Q: How does a small protein grip a helical surface where greasy methionines and leucine sit among charged arginines and polar threonines? The target is a PRD domain-containing protein from Clostridioides.

Its sequence is: MDTRIMMLYHTGMIDKSTKDYLIYVINQLEAKGFDKESDNMARMITHFAMAISRQQQGKVIDEMDSFLFEDIKNNENYEQAKNLWDEMNLKLSIEFNENEVRFMVLHLSTLIGDK

The starting 63-residue minibinder is: NKLIEKLKKAAAKYLKKKGVSEESISSFLDFFKEIVEAVGDMTYEQAAKLLKKMIKFLLKQRQ

Computed backbone of the complex, before any changes:
Amino acid sequence: MDTRIMMLYHTGMIDKSTKDYLIYVINQLEAKGFDKESDNMARMITHFAMAISRQQQGKVIDEMDSFLFEDIKNNENYEQAKNLWDEMNLKLSIEFNENEVRFMVLHLSTLIGDK
Amino acid sequence: NKLIEKLKKAAAKYLKKKGVSEESISSFLDFFKEIVEAVGDMTYEQAAKLLKKMIKFLLKQRQ
């Protein structure tokens, strides 16, 4: 996991503050019992890294499909994923648009489903 | 994208010649694909440049 974040930093995909923050997040999630070496953790961190970069650059992505968002809201882990996002976002000084938050909640709900 | 797949094939062949395990190559190329997808608007030239930087980092770390 740390090698993945360092590769993103040294290739110029994320800045130092993003690198340091993502390392912090992984350690916090591991302390909560998440497997930091899981595939879903890796996918979540990569997406989160690019989402942070998009907010810093003022870029947007295509809006989430309404069918997908309805599926996410019906996921049994949806409320836990929202709470986890709110906790993670407390330390971040970047405002995320609603669409980016939806994708983050999707990744977090999937991660929670790994147990 | 057909062009991205050609990049991945060439990188896999090169890394194999450098002694990188098939498992490590597979994980590395999956990571490359994840980055390209997460960015969403990466051109072929941008993807090739990123891949070259990633390969350089991977091989330097193994020294």
């Amino acid at each position: 996991m740390d090698t993945r974040i360092m590769m993103l930093y040294h290739t110029g995909m994320i800045d130092k503050s993003t690198k340091d923050y993502l390392i912090y997040v992984i350690n916090q999630l591991e302390a909560k019992g998440f497997d930091k070496e899981s595939d879903n953790m890796a996918r979540m961190i990569t997406h989160f890294a690019m989402a942070i970069s998009r907010q810093q650059q003022g870029k947007v992505i295509d809006e989430m499909d309404s069918f997908l968002f309805e599926d996410i809201k019906n996921n049994e882990n949806y409320e836990q994923a929202k709470n986890l996002w709110d906790e993670m976002n407390l330390k971040l000084s970047i405002e995320f648009n609603e669409n980016e938050v939806r994708f983050m909640v999707l990744h977090l709900s999937t991660l929670i489903g790994d147990k | 994208n057909k062009l991205i797949e050609k990049l991945k094939k060439a990188a896999a062949k090169y890394l194999k010649k450098k002694g990188v395990s098939e498992e490590s190559i597979s994980s590395f190329l999956d990571f490359f694909k994840e980055i390209v997808e997460a960015v969403g608007d990466m051109t072929y030239e941008q993807a090739a440049k990123l891949l070259k930087k990633m390969i350089k980092f991977l091989l330097k770390q193994r020294q």

A: We can compare each variant with the running best, initially that starting design. All structures and outcomes here are computed predictions, not measurements.

Q: Binder loop residue M42 only grazes target M13. Does the M42S variant hold on more tightly?

A: Seemingly not; its predicted grip loosens. Serine makes no lasting contact, and binder V39 loses target M50, so methionine may help position its neighbors.

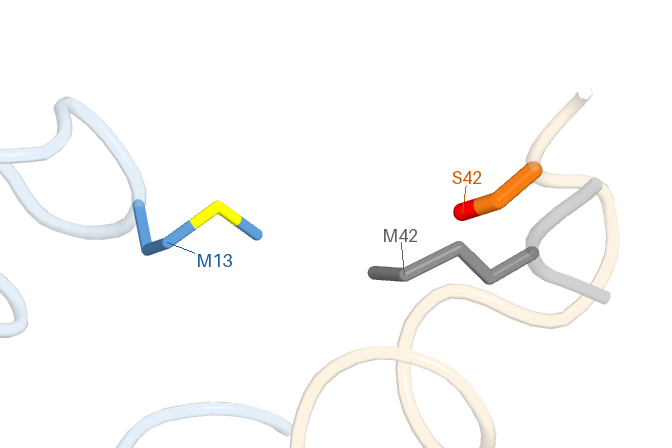
M42S beside target M13, with the old side chain gray, the new one orange and target residues blue. Here and below, any dashes link polar atoms that lie close in one sampled model; the discussion ignores those that don't recur across predictions.

Q: Binder F31 rests against target R4, M7 and L8, and binder L50 against target T11 and M13. Does F31Y/L50P improve affinity?

A: No, predicted affinity drops sharply, and no reliable binding arrangement emerges. Proline probably disrupts the binder's third helix, though either swap could contribute.

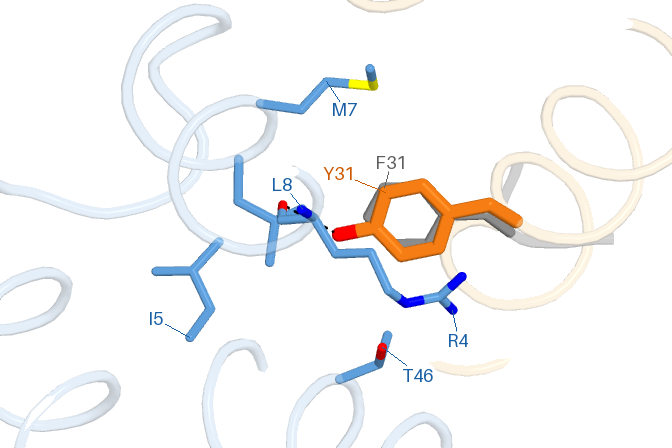
F31Y with target R4, M7, L8 and T46.

Q: Would you expect Q61N, where the binder's glutamine just brushes target T3, to loosen the hold?

A: No, the modelled hold is about the same. Asparagine has no steady partner, suggesting that this marginal contact matters little.

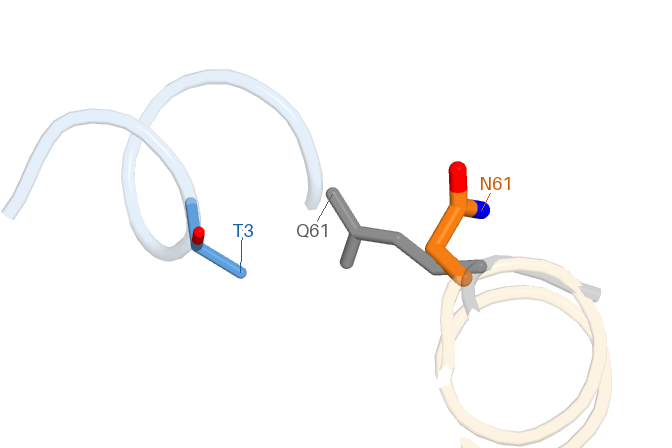
Q61N beside target T3.

Q: Binder L50 covers target T11 and M13, and binder M54 meets target M7. Does L50Y/M54S grip more tightly?

A: Seemingly not; the computed grip loosens. Both new residues keep the same partners, so the contacts alone don't explain the loss.

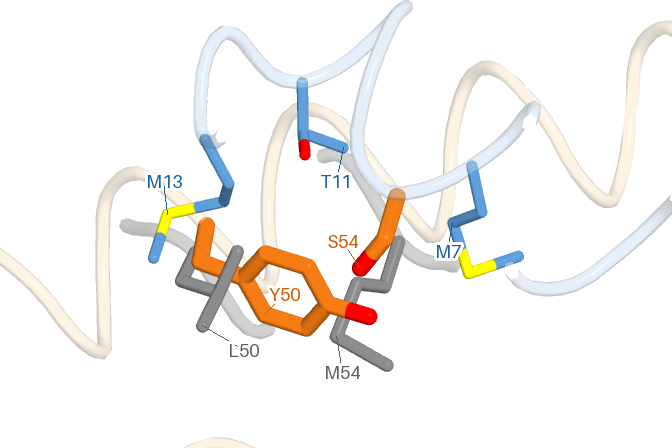
L50Y/M54S with target M7, T11 and M13.

Q: V39, in the binder's second helix, leans on target M50. Does V39A improve affinity?

A: Yes, predicted affinity improves, making this the running best. Alanine gives up that contact but forms a backbone hydrogen bond to target R54. A smaller side chain may let the helix settle closer.

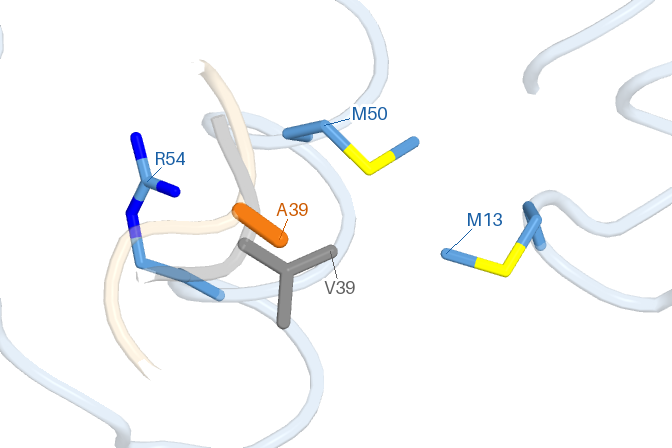
V39A with target M13, M50 and R54.

Q: Binder I35 touches target L8, and binder K53 touches target T11. Would I35R/K53H loosen the hold?

A: Yes, greatly, in the prediction, which finds no dependable placement for the binder. Forcing a charge against greasy target L8 is a plausible cause, but neither swap is isolated.

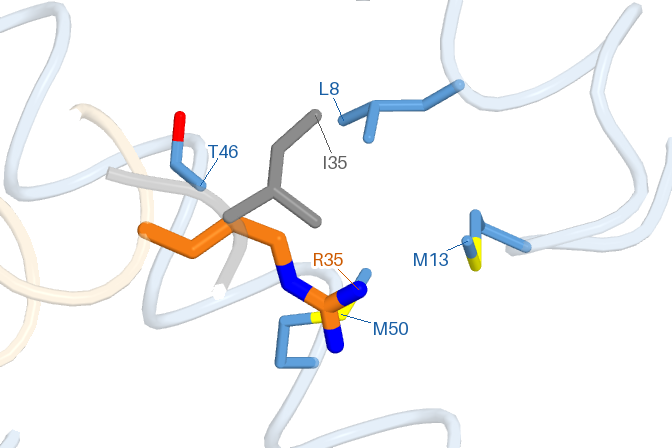
I35R with target L8, M13, T46 and M50.

Q: F31W enlarges the binder ring lying against target R4, M7 and L8. Does it hold more tightly?

A: Seemingly not; the modelled grip stays similar. Tryptophan keeps those partners and hydrogen-bonds to target T46. Binder E34 shifts its salt bridge from target R4 to R43, and binder A39 reaches target M50, apparently without net benefit.

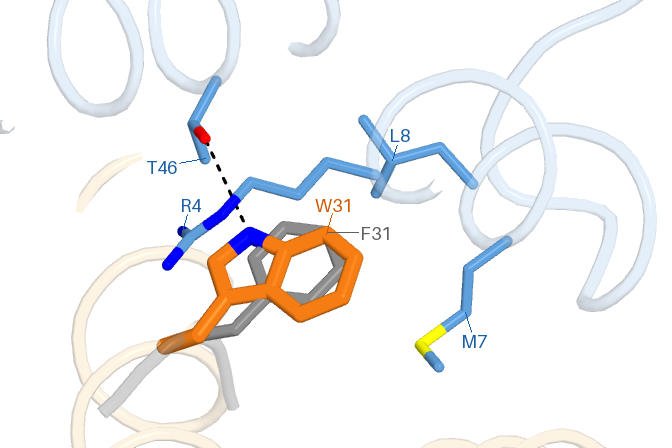
F31W with target R4, M7, L8 and T46.

Q: F31W/K53D pairs that swap with a charge reversal at the binder lysine touching target T11. Does affinity improve?

A: No, computed affinity is steady, so the running best still carries only V39A. The tryptophan variant's contacts recur, and aspartate still touches target T11, suggesting that this contact needs no positive charge.

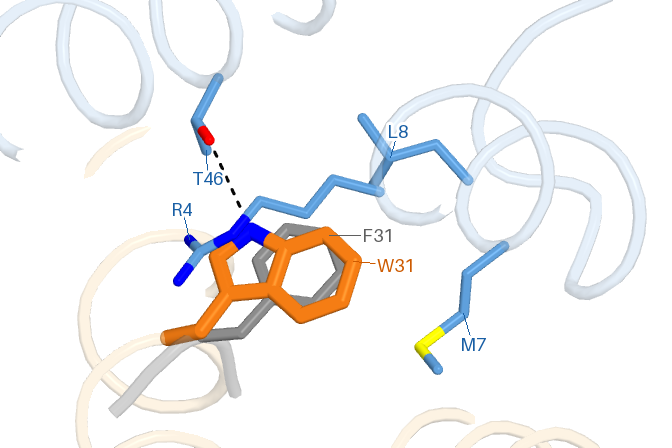
The F31W swap of this pair, with target R4, M7, L8 and T46.

Q: Would you expect I35L, which reshapes the binder side chain on target L8, to loosen the hold?

A: Yes, it is predicted to loosen. Yet leucine keeps target L8 and adds T46 and M50, while binder E34 gains a salt bridge to target R43. The contacts don't explain this; perhaps branching near the backbone fits better.

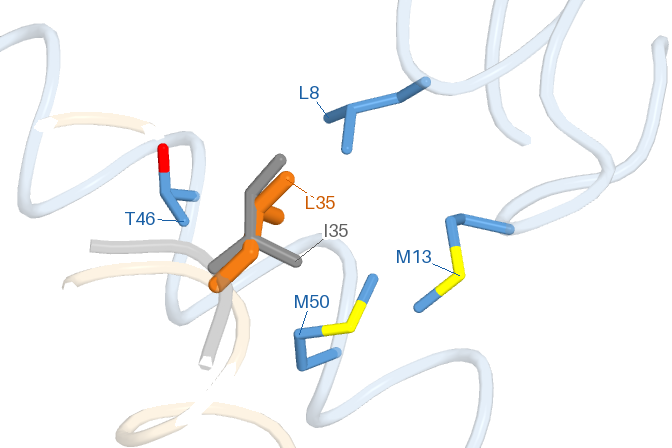
I35L with target L8, M13, T46 and M50.

Q: Binder F31 and I35 share target L8, with the ring also on target R4 and M7. Does F31Y/I35K grip more tightly?

A: Seemingly not; the predicted grip is far looser, with no trustworthy bound structure. Burying a hydroxyl and a charge could be costly, though their effects can't be separated.

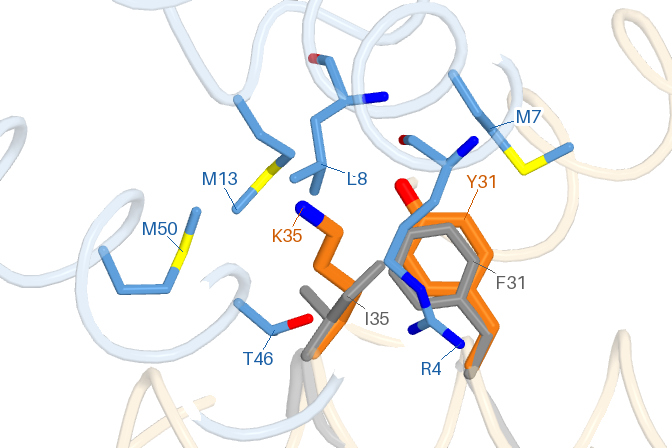
F31Y/I35K laid onto the earlier design's pose, with target R4, M7, L8, M13, T46 and M50.

Q: Binder A38 nestles against target T46 and M50, its backbone hydrogen-bonded to target R54. Does A38P improve affinity?

A: No, modelled affinity falls steeply. Proline only skims target H47 and I61, although binder F31 gains target T46 and binder I35 gains target M50. Its rigid ring probably distorts this closely fitted helical turn.

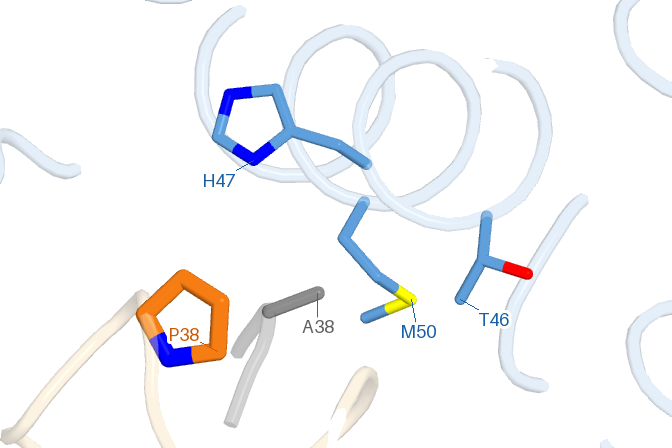
A38P with target T46, H47 and M50.

Q: Binder E34 forms a salt bridge with target R4, while binder I35 contacts target L8. Would E34L/I35V loosen the hold?

A: No, the predicted hold tightens greatly, and both swaps join V39A in the running best. Leucine lies across target A42, R43 and T46, valine touches target L8 and T46, and binder S27 now hydrogen-bonds to target R4. Broader nonpolar packing may outweigh the lost salt bridge, but neither swap can take sole credit.

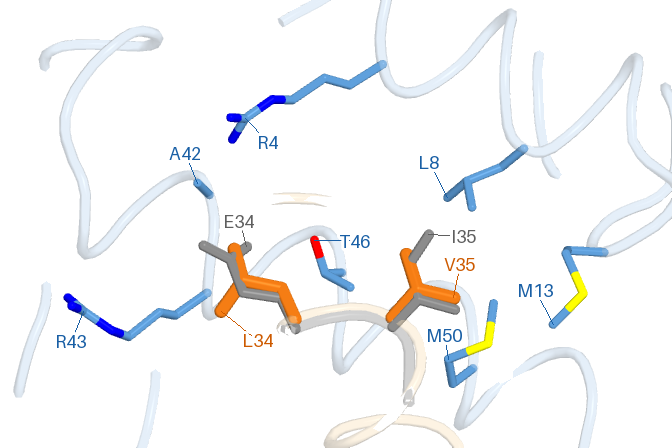
E34L/I35V with target R4, L8, A42, R43 and T46.

Q: F31W/L50F enlarges the binder residues on target R4, M7 and L8 and on target T11 and M13, respectively. Does it hold more tightly?

A: Seemingly not; the computed grip loosens greatly. Phenylalanine adds target L8 and binder A39 gains target M50, but tryptophan loses target M7 and binder F57 loses target M6. F31W is tolerated in the earlier background, so the enlarged residues may crowd each other or the altered interface.

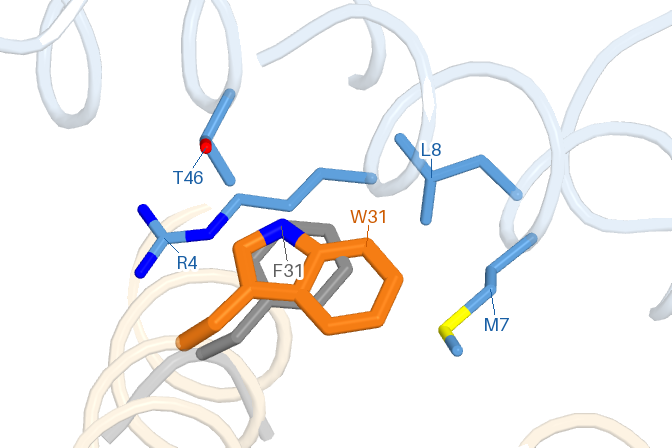
F31W beside target R4, M7, L8 and T46.

Q: Binder loop residue G40 has no steady partner, while binder F57 spans target M6, M7 and H10. Does G40Q/F57Y improve affinity?

A: No, predicted affinity is steady, and neither swap is kept. Glutamine reaches target I61, tyrosine retains only target M7 and H10, and binder A39 loses its bond to target R54. Gains and losses may cancel.

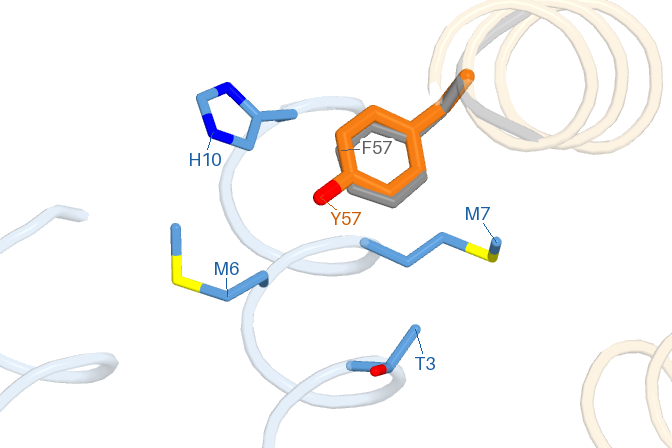
F57Y with target T3, M6, M7 and H10.

Q: Binder F28 sits against target M7. Would you expect F28L to loosen the hold?

A: No, the modelled hold is essentially unchanged, and the running best stands. Leucine still meets target M7, though binder S27 loses a hydrogen bond to target R4. A ring seems optional here.

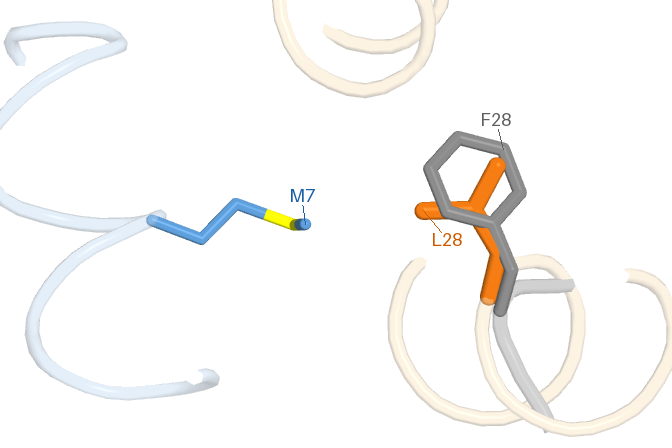
F28L beside target M7.

Q: F31Q/Q61Y replaces the binder ring on target R4, M7 and L8, and the glutamine brushing target T3. Does it grip more tightly?

A: Seemingly not; the predicted grip loosens. Binder Q31 touches target R4 and M7 and hydrogen-bonds to the former's backbone, but loses target L8; tyrosine finds no stable contact. Binder D30 gains a salt bridge to target R4, while binder S27 and F28 lose their contacts. Reduced nonpolar packing may be responsible, though the swaps aren't separated.

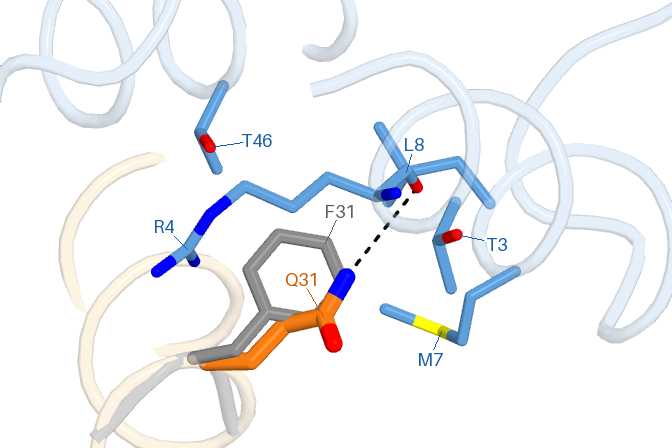
F31Q with target R4, M7 and L8.

Q: Binder A39 bonds to target R54 through its backbone. Does A39L improve affinity?

A: No, computed affinity drops sharply. Leucine reaches target M13 and M50, but the hydrogen bond disappears and binder V35 loses target L8. As with valine at position 39, bulk may prop the helix away.

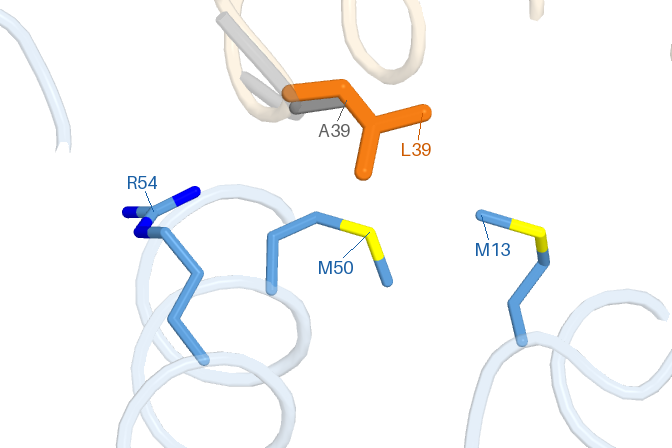
A39L with target M13, M50 and R54.

Q: Would F57N, replacing the binder ring across target M6, M7 and H10, loosen the hold?

A: Yes, the predicted hold loosens greatly. Asparagine keeps only target M7. Since tyrosine is tolerated alongside G40Q, this patch probably needs a broad side chain that a small amide can't replace.

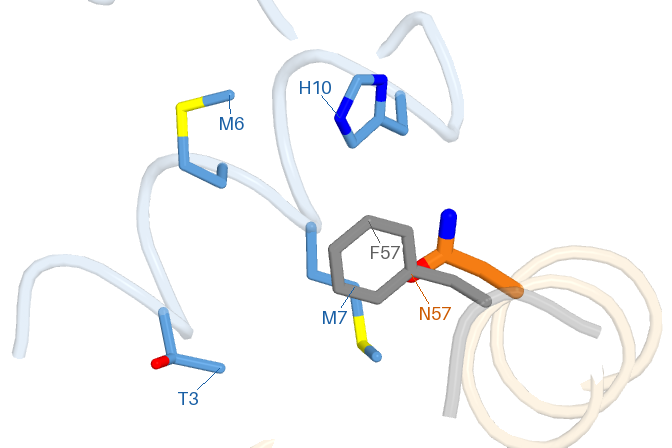
F57N with target T3, M6, M7 and H10.

Q: Which design comes out best overall?

A: The one carrying E34L/I35V/V39A, which is predicted to bind far better than the start.

Its sequence is: NKLIEKLKKAAAKYLKKKGVSEESISSFLDFFKLVVEAAGDMTYEQAAKLLKKMIKFLLKQRQ

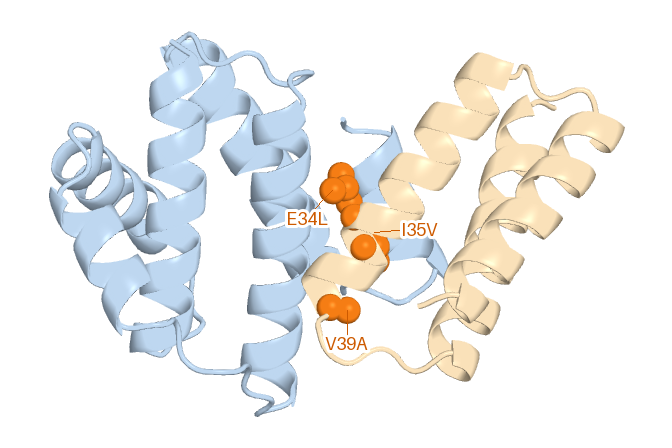
The whole final complex, with the target pale blue, the binder pale orange and the side chains changed by E34L/I35V/V39A as orange spheres.

Q: So what does this target want from a binder?

A: The predictions favor closely fitted nonpolar side chains on two helices. On the binder's second helix, that means a hydrophobic residue at 28 for target M7, an aromatic at 31 for target R4, M7 and L8, and the L34/V35 pair over target L8, A42, R43 and T46. Alanines suit binder positions 38 and 39, whose backbones bond to target R54, while binder S27 gives target R4 a polar partner.

On the third helix, they favor binder L50 against target T11 and M13, binder M54 against target M7, and an aromatic at 57 over target M6, M7 and H10. They disfavor proline at 38, bulk at 39, leucine at 35, serine at 42 and asparagine at 57. Paired swaps also caution, less directly, against charge at 35, glutamine or tyrosine at 31, and proline or aromatic rings at 50.